# Fitting a helical minibinder to an N-acetyltransferase

How can a small helical protein hold a surface that mixes oily side chains, charges and exposed backbone groups? Covering the oily parts is favourable, but every polar group buried with them loses its water and needs a new partner. That is the problem posed by this site on an N-acetyltransferase from Bacteroidota.

The target sequence, possibly one domain of the protein: MVRLRALEKTDLDFLYQLENDQSLWEVSETQAPFSHETLRSYLENAHLDIYEARQLRFVITYKDKAVGCIDLYDYNPKNNRASIGIALMDSFRGKGIAHSALQQLCNYAFSYLNIHQLIAYIPQDNLPSQKLFKNIGFLCIATLKDWLFFEGKYKNVLMYQYLKT

The 79-residue starting binder: AREKIEEGLEILAKMREMPPDDPGLEELREEFKEKMEEAREEAGGDVELRWEAQDLDAEMLQVMFEQEERLEEMEEAAQ

The two are predicted to dock like this:
């Protein structure tokens, strides 16, 4: 069963493992390993709500094990929009976990937070993520040229939008 | 702040017992939002109470997901 839960102070080692997984660095702003002290400081501020922090992170659990995170970020309350992102540990990909987590968070965002639209930024060469977000209900609305600089090369990013109906 | 958090817990418990298509659920979600906003304002800089409020917001997400699952089960049973 896939569930979302709040961050806990005991998630430090889990977050260290997830944030320093090099397979995720291409799709994030991560360019070097995070220290435990940096992540500990992040956890000390995780009690701030989405209106204060302009972001909200949940831990994804599968069979009671922390396997990833899913986020709302760049929350703009005046315009009722936010960006959404998801990261799973490599060994837990391909099991429908990301699809379930996205369904849950999108419903929460639209129905409880009254967010009107969600935006996802997906590298153009990340076809699995493109299919995942399309299957949830996102539509590609733009190509952002040379949006990422990674390993000496510029890469395009697709901007995906999900409007509340 | 402690009182508002307890009221939020009561709202969550009530919502779990209600039919998932009950129109009163939307009103309870709004009441829950108000209680959590009041709890955070009353807590001020009390970090522990703010963590408790954050935990309840995560529980609301779970309640909403459970309600969606129950609605789908009801629709499948009616087929």
């Amino acid at each position: 069963m896939v569930r979302l839960r709040a961050l806990e102070k005991t998630d430090l080692d889990f977050l260290y493992q997830l944030e320093n997984d090099q397979s995720l660095w291409e799709v994030s702003e991560t360019q070097a390993p995070f220290s435990h002290e940096t992540l500990r400081s992040y956890l000390e501020n995780a009690h701030l709500d989405i209106y204060e922090a302009r972001q909200l992170r949940f831990v994804i659990t599968y069979k009671d094990k922390a396997v990833g995170c899913i986020d709302l970020y760049d929350y703009n309350p005046k315009n009722n929009r936010a960006s959404i992102g998801i990261a799973l540990m490599d060994s837990f990909r391909g099991k429908g976990i990301a699809h379930s987590a996205l369904q849950q968070l999108c419903n929460y965002a639209f129905s409880y937070l009254n967010i009107h639209q969600l935006i996802a930024y997906i590298p153009q060469d990340n076809l699995p993520s493109q299919k995942l977000f399309k299957n949830i209900g996102f539509l590609c609305i733009a190509t952002l040229k040379d949006w990422l600089f990674f390993e000496g090369k510029y890469k395009n990013v697709l901007m995906y939008q999900y409007l509340k109906t | 702040a402690r009182e508002k958090i307890e009221e939020g817990l009561e709202i969550l418990a009530k919502m779990r017992e209600m039919p998932p298509d009950d129109p009163g659920l939307e009103e309870l979600r709004e009441e829950f939002k108000e209680k959590m906003e009041e709890a955070r304002e009353e807590a001020g800089g009390d970090v522990e109470l703010r963590w408790e409020a954050q935990d309840l917001d995560a529980e609301m997400l779970q309640v909403m997901f459970e309600q969606e699952e129950r609605l789908e089960e009801m629709e499948e049973a009616a087929q």

All structures here are computer predictions, and all outcomes are calculated from their interfaces rather than measured. Each design mutates the working design, meaning the best so far, and is compared with it.

## 1. K33E, M60S and F65L

The binder's K33 and M60 rest on target Y112, with K33 also hydrogen-bonding to its backbone, while binder F65 lies against target Q104. What happens when one charge is reversed and two side chains shrink?

Predicted affinity decreases sharply, and the binder has no reliable placement. Disturbing two partners of Y112 may be responsible, but the mutations cannot be separated.

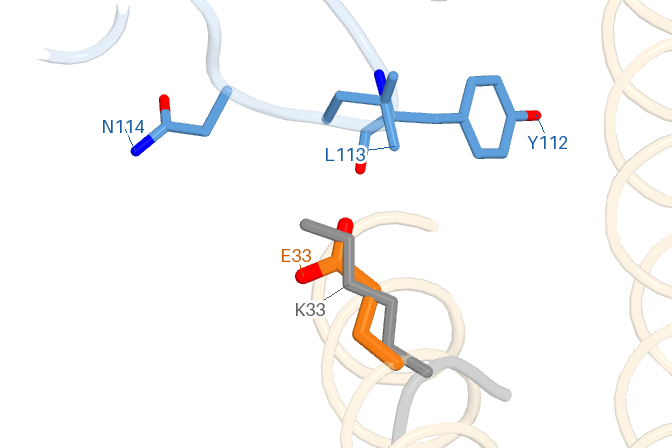
Binder K33E beside target Y112, L113 and N114, with the old side chain gray, the new one orange and target residues blue. In every panel, a dashed line is a polar contact in that particular model; a bond that most other predictions lack is treated as absent in the text.

## 2. M60R and E68R

On the binder's third helix, M60 contacts target Y112 and E68 just grazes target N107. Can arginine serve at both positions?

The modelled interaction gets weaker, with the binding geometry left uncertain. A charge may be a poor substitute for methionine's nonpolar surface, though E68R could also contribute.

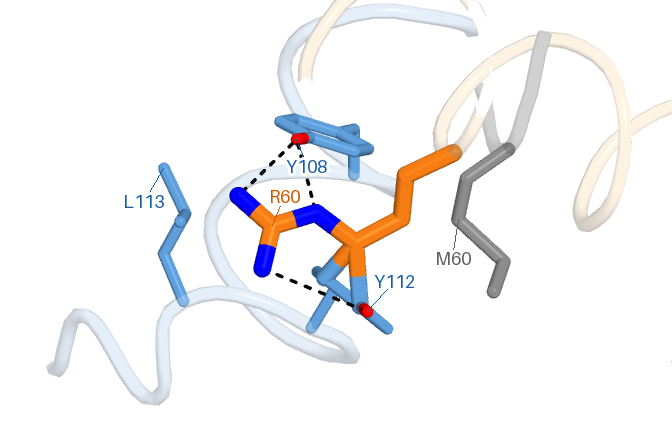
Binder M60R near target Y108, Y112 and L113.

## 3. K33E, M60F and L61Y

Binder L61 nestles among target L4, F58 and Y108, while K33 and M60 meet target Y112. Do two aromatic rings, along with the charge reversal, suit this surface?

The combination is predicted to be very damaging and yields no trustworthy arrangement. The rings may crowd the site, but K33E clouds that reading.

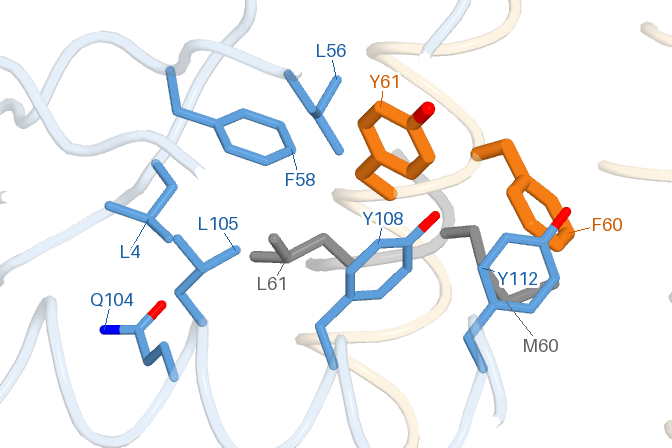
Binder L61Y and M60F among target L4, F58, Y108, Y112 and neighbours.

## 4. K33E, M64Q and E68I

Binder M64 spans target N107, Y108, S111 and Y112. E68 skims N107, and K33 bonds to the backbone of Y112. How does a polar 64 and an oily 68 fare alongside K33E?

Predicted affinity falls steeply, again without a dependable model of the complex. Glutamine may cover tyrosines less well than methionine, or K33E may dominate. The starting binder remains the working design.

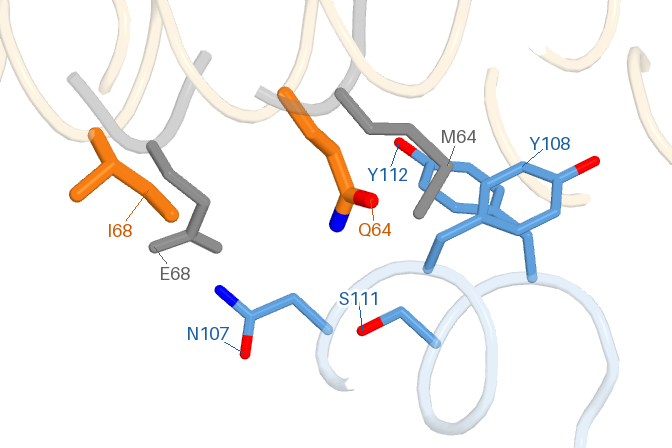
Binder M64Q and E68I beside target N107, Y108, S111 and Y112.

## 5. W51F and F65T

Binder W51 lies across target L7, K9, A46 and H47, and F65 sits on target Q104. What follows from trimming both aromatics?

This pair is predicted to be advantageous and joins the working design. F51 keeps only A46 and H47, while T65 stays against Q104 and hydrogen-bonds to it. A hydroxyl plausibly suits that amide better than a ring does, although either mutation could supply the gain.

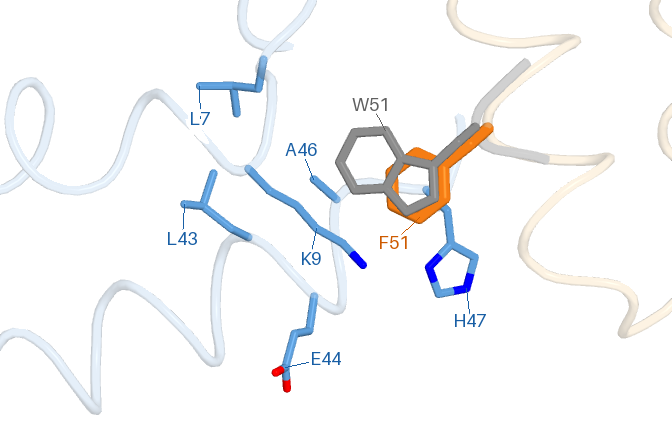
Binder W51F near target L7, K9, A46 and H47.

## 6. R29Q, K33N and E68K

On the binder's second helix, R29 brushes target S111 and Y112, and K33 bonds to the Y112 backbone. Binder E68 now has no consistent partner. Will two amides and a relocated lysine do the job?

The modelled interaction gets much weaker. Q29 bonds to the backbone of S111 and K68 grazes target N107, but N33 touches Y112 without the hydrogen bond. Asparagine may be too short to replace lysine here.

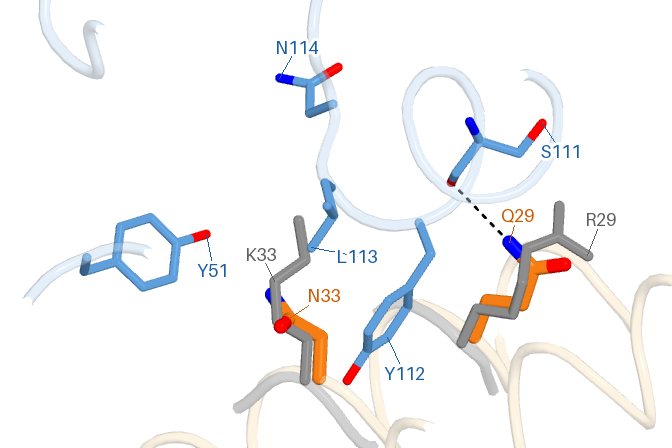
Binder K33N and R29Q near target S111, Y112 and neighbours.

## 7. K33Y and M64L

Binder K33 holds target Y112, and M64 covers target N107, Y108, S111 and Y112. Are tyrosine and leucine good replacements?

Predicted affinity decreases greatly. Y33 contacts target Y51 and Y112 and bonds to Y51, but the backbone bond is gone. L64 reaches only Y108, suggesting that a branched side chain covers less of this patch. Either loss could matter.

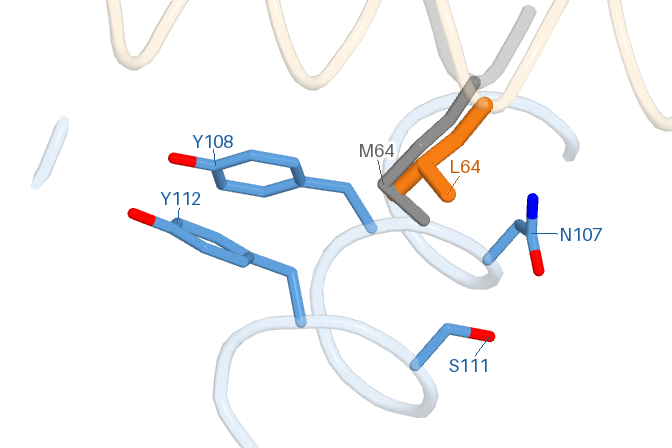
Binder M64L facing target N107, Y108, S111 and Y112.

## 8. V47E

Binder V47, on the third helix, leans on H47 in a target loop. What does an acid do here?

The modelled interaction gets stronger, and E47 is carried forward. It still simply leans on H47, so the contacts do not explain the gain. Attraction to nearby positive charge is one possibility.

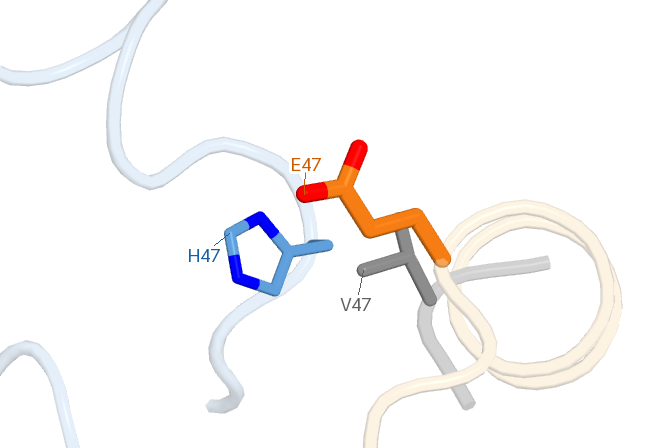
Binder V47E beside target H47.

## 9. Q54D, D55Q and E66Q

Binder Q54 currently bonds to the backbone of target L48. D55 and E66 only skim target A6 and R3, respectively. Does swapping these acids and amides matter?

It is predicted to be damaging. D54 rests on target H47 without the backbone bond, Q55 makes only glancing contacts, and Q66 has no steady partner. Binder F51 also loses target A46 and H47, and binder D57 loses a backbone bond to target Y108. Aspartate's side chain cannot donate a hydrogen bond, which may be part of the cause.

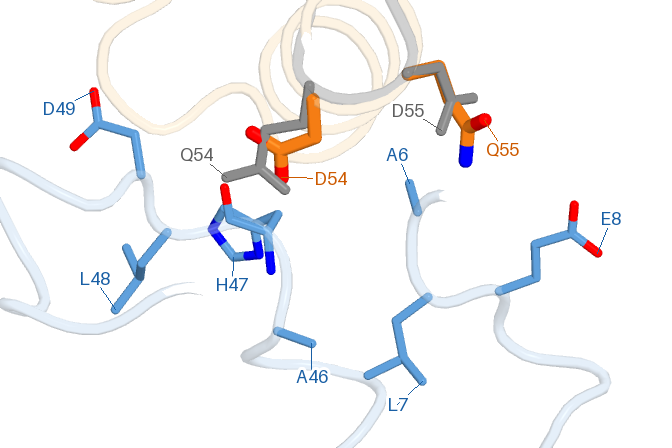
Binder Q54D and D55Q near target A6–E8 and A46–D49.

## 10. R50G, F51L and D57N

Binder R50 contacts target H47 and forms a salt bridge with target E52. F51 covers target A46 and H47, and D57 bonds to target Y108 and Y112. What comes of removing two charges and a ring?

Predicted affinity increases, and all three mutations stay. G50 hardly reaches H47, L51 keeps both contacts, and N57 retains the Y112 bond. Elsewhere, binder R40 meets E52, binder E47 pairs with target K9, and binder Q54 trades its bond to target L48 for packing. A neutral 57 may be easier to bury, or less bulk may let the helix settle.

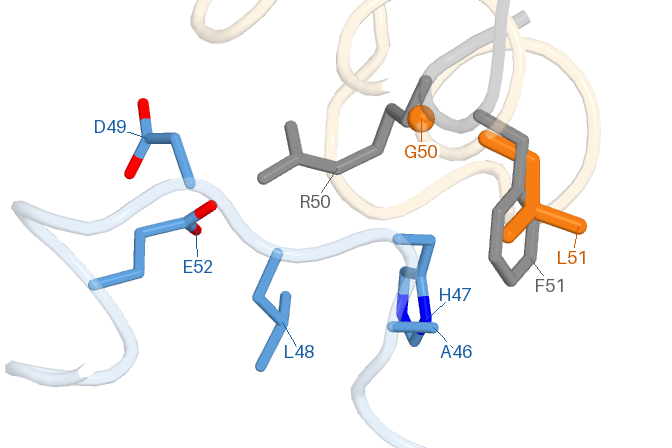
Binder F51L and R50G beside target A46–D49 and E52.

## 11. E68Q

Binder E68 lightly touches target N107. Does its charge count?

The mutation is predicted to be tolerated, with essentially no change, and is not kept. Q68 has no lasting contact, although binder L61 picks up target L105. Position 68 seems peripheral.

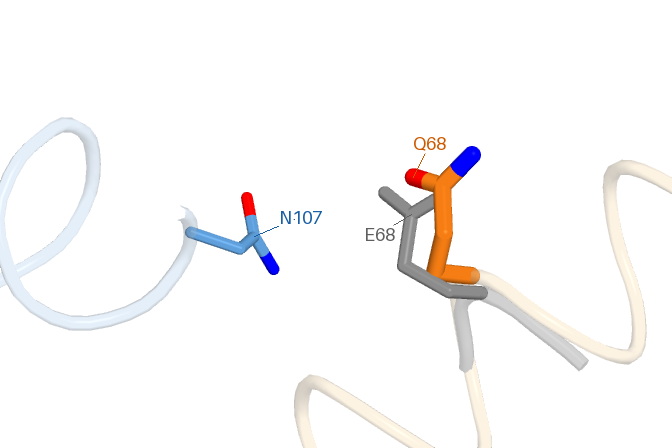
Binder E68Q near target N107.

## 12. E30L, E47V and L51R

Binder E30 has no regular target partner. E47 pairs with target K9 and leans on target H47, while L51 covers target A46 and H47. What if both acids become nonpolar and the leucine becomes charged?

The modelled interaction strengthens, making this the working design. R51 keeps both contacts and adds a hydrogen bond to the backbone of target L43. V47 keeps H47 but gives up the salt bridge, and L30 stays out of contact. Binder R40 switches its salt bridge from target D49 to E52, binder N57 gains a backbone bond to target Y108, and binder A58 loses two contacts. Arginine's ability to both pack and donate bonds is a plausible source of the gain.

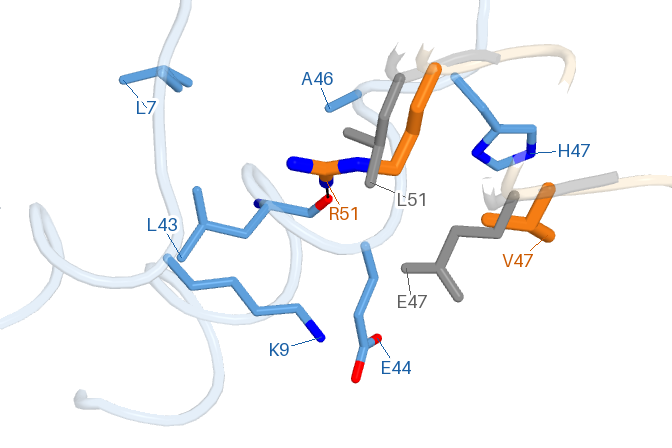
Binder L51R and E47V near target K9, L43, A46 and H47.

## 13. N57Q

Binder N57 hydrogen-bonds to target Y108 and Y112 and also lies against Y112. How much can one extra methylene matter?

Predicted affinity drops sharply. Q57 keeps both bonds but no longer packs against Y112. The longer side chain probably fits less snugly, though so small a contact change hardly explains so large an effect.

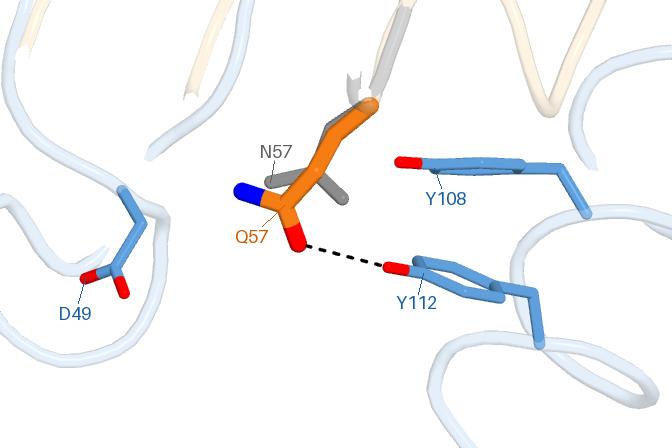
Binder N57Q among target D49, Y108 and Y112.

## 14. R51F

Binder R51 covers target A46 and H47 and bonds to the backbone of target L43. How does phenylalanine compare in this setting?

Its return is predicted to be damaging. F51 contacts target K9, A46 and H47 but cannot make the bond. Binder N57 also loses its bonds to both tyrosines, and binder E69 its salt bridge to target R3. This single mutation suggests that arginine helps seat the whole helix.

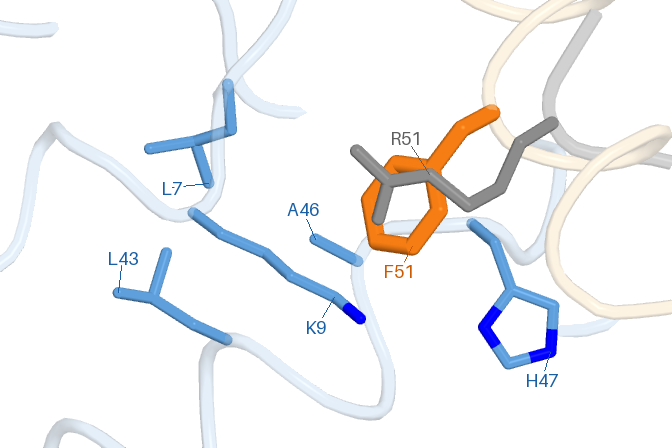
Binder R51F near target L7, K9, L43, A46 and H47.

## 15. E72D

Binder E72, late in the third helix, has no stable target contact. What does shortening it do?

Predicted affinity is about the same, and the working design stands. D72 finds no partner either, as fits a position outside the interface.

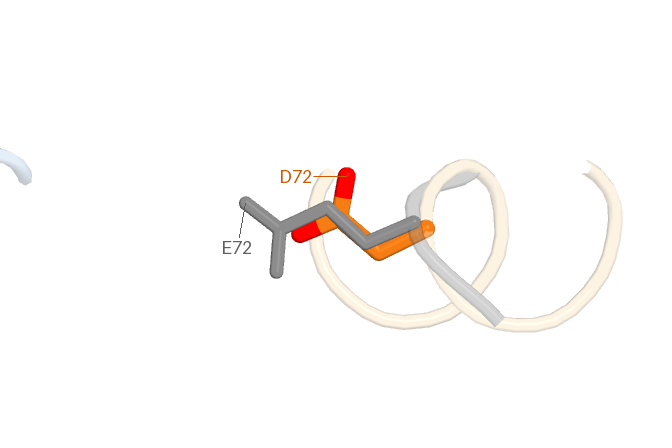
Binder E72D, with no target residue close enough to draw.

## 16. E17G, K33A and V63A

Binder E17, on the first helix, and V63 have no steady hold on the target, while K33 bonds to the backbone of target Y112. Can all three be pared down?

The modelled interaction becomes far weaker. A33 touches Y112 without the bond, G17 and A63 remain unengaged, and binder N57 loses its bond to target Y108. The small residues might also loosen the binder's own fold.

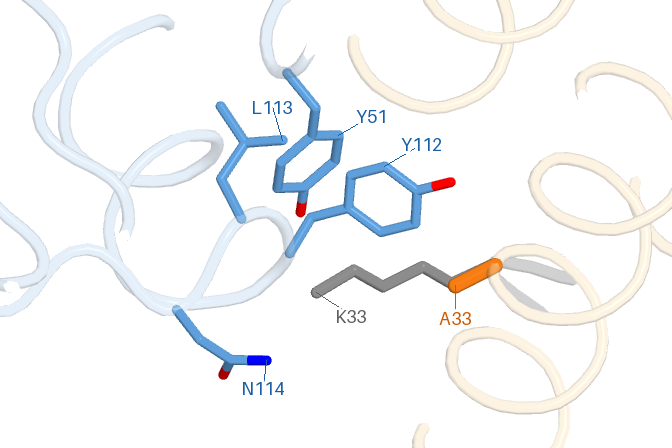
Binder K33A near target Y51, Y112, L113 and N114.

## 17. K33A and Q62N

Binder K33 and Q62 bond to the backbones of target Y112 and L4, respectively. What happens when both are shortened?

Predicted affinity decreases. N62 preserves the L4 bond, while A33 keeps only its packing, making K33A the likelier cause.

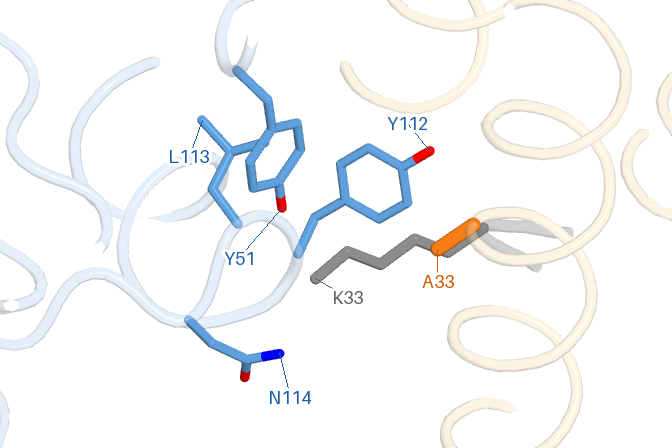
Binder K33A beside target Y51 and Y112–N114.

## 18. K33A and Q54N

Binder Q54 now lies along target H47, L48 and D49, and K33 bonds to target Y112. How does a shorter amide fare together with alanine?

The modelled interaction gets weaker. N54 bonds to the backbones of target A46, H47 and L48, yet A33 again lacks its bond. The new bonds may not make up for that loss, and Q54N's own effect remains unknown.

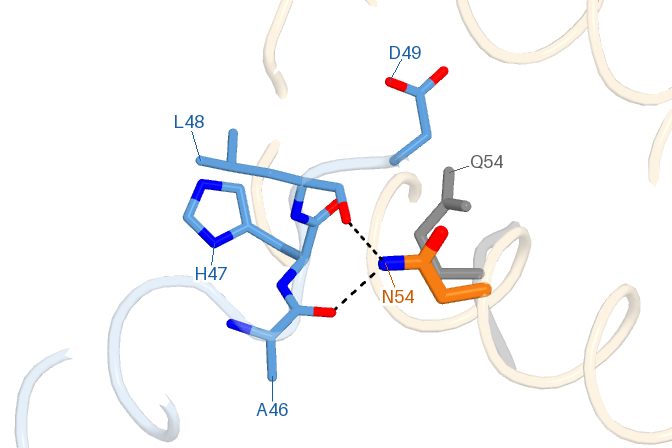
Binder Q54N along target A46, H47, L48 and D49.

## What this target asks of a binder

Design 12 is the best overall, with a confidently modelled interface and much higher predicted affinity than the start. It carries E30L, R50G, W51R, D57N and F65T.

Its sequence: AREKIEEGLEILAKMREMPPDDPGLEELRLEFKEKMEEAREEAGGDVELGREAQDLNAEMLQVMTEQEERLEEMEEAAQ

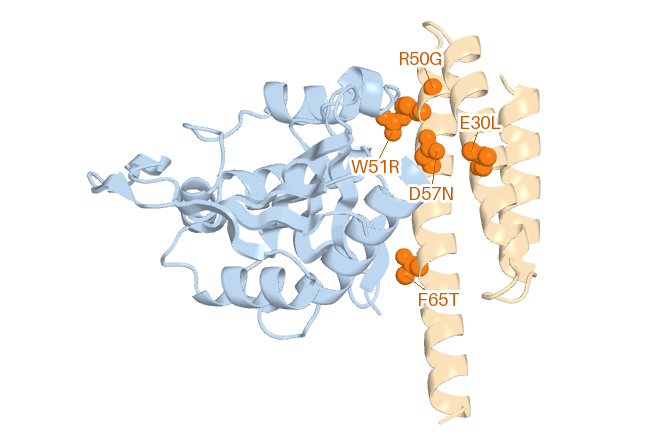
The final complex, with the target pale blue, the binder pale orange and side chains that differ from the start as orange spheres.

The predictions favour a binder that surrounds target Y108 and Y112. Binder F32, M60, L61 and M64 provide nonpolar cover, with L61 extending to target L4 and F58. Lysine at binder 33 reaches the Y112 backbone, and a short amide at 57 bonds to the tyrosines.

Around this core, they favour polar groups with specific partners. Binder R51 bonds to the backbone of target L43 while covering A46 and H47, and binder Q54 lies along target H47–D49. Binder Q62 and T65 bond to target L4 and Q104, while binder R40 and E69 pair with target E52 and R3. Binder positions 68 and 72 accept conservative changes.

The clearest things to avoid are lengthening 57 and replacing R51 with phenylalanine, each tested alone. Every design that replaces K33, M60, L61 or M64 also loses predicted affinity, though always with other mutations present. Added hydrogen bonds do not guarantee a predicted gain when existing ones are given up.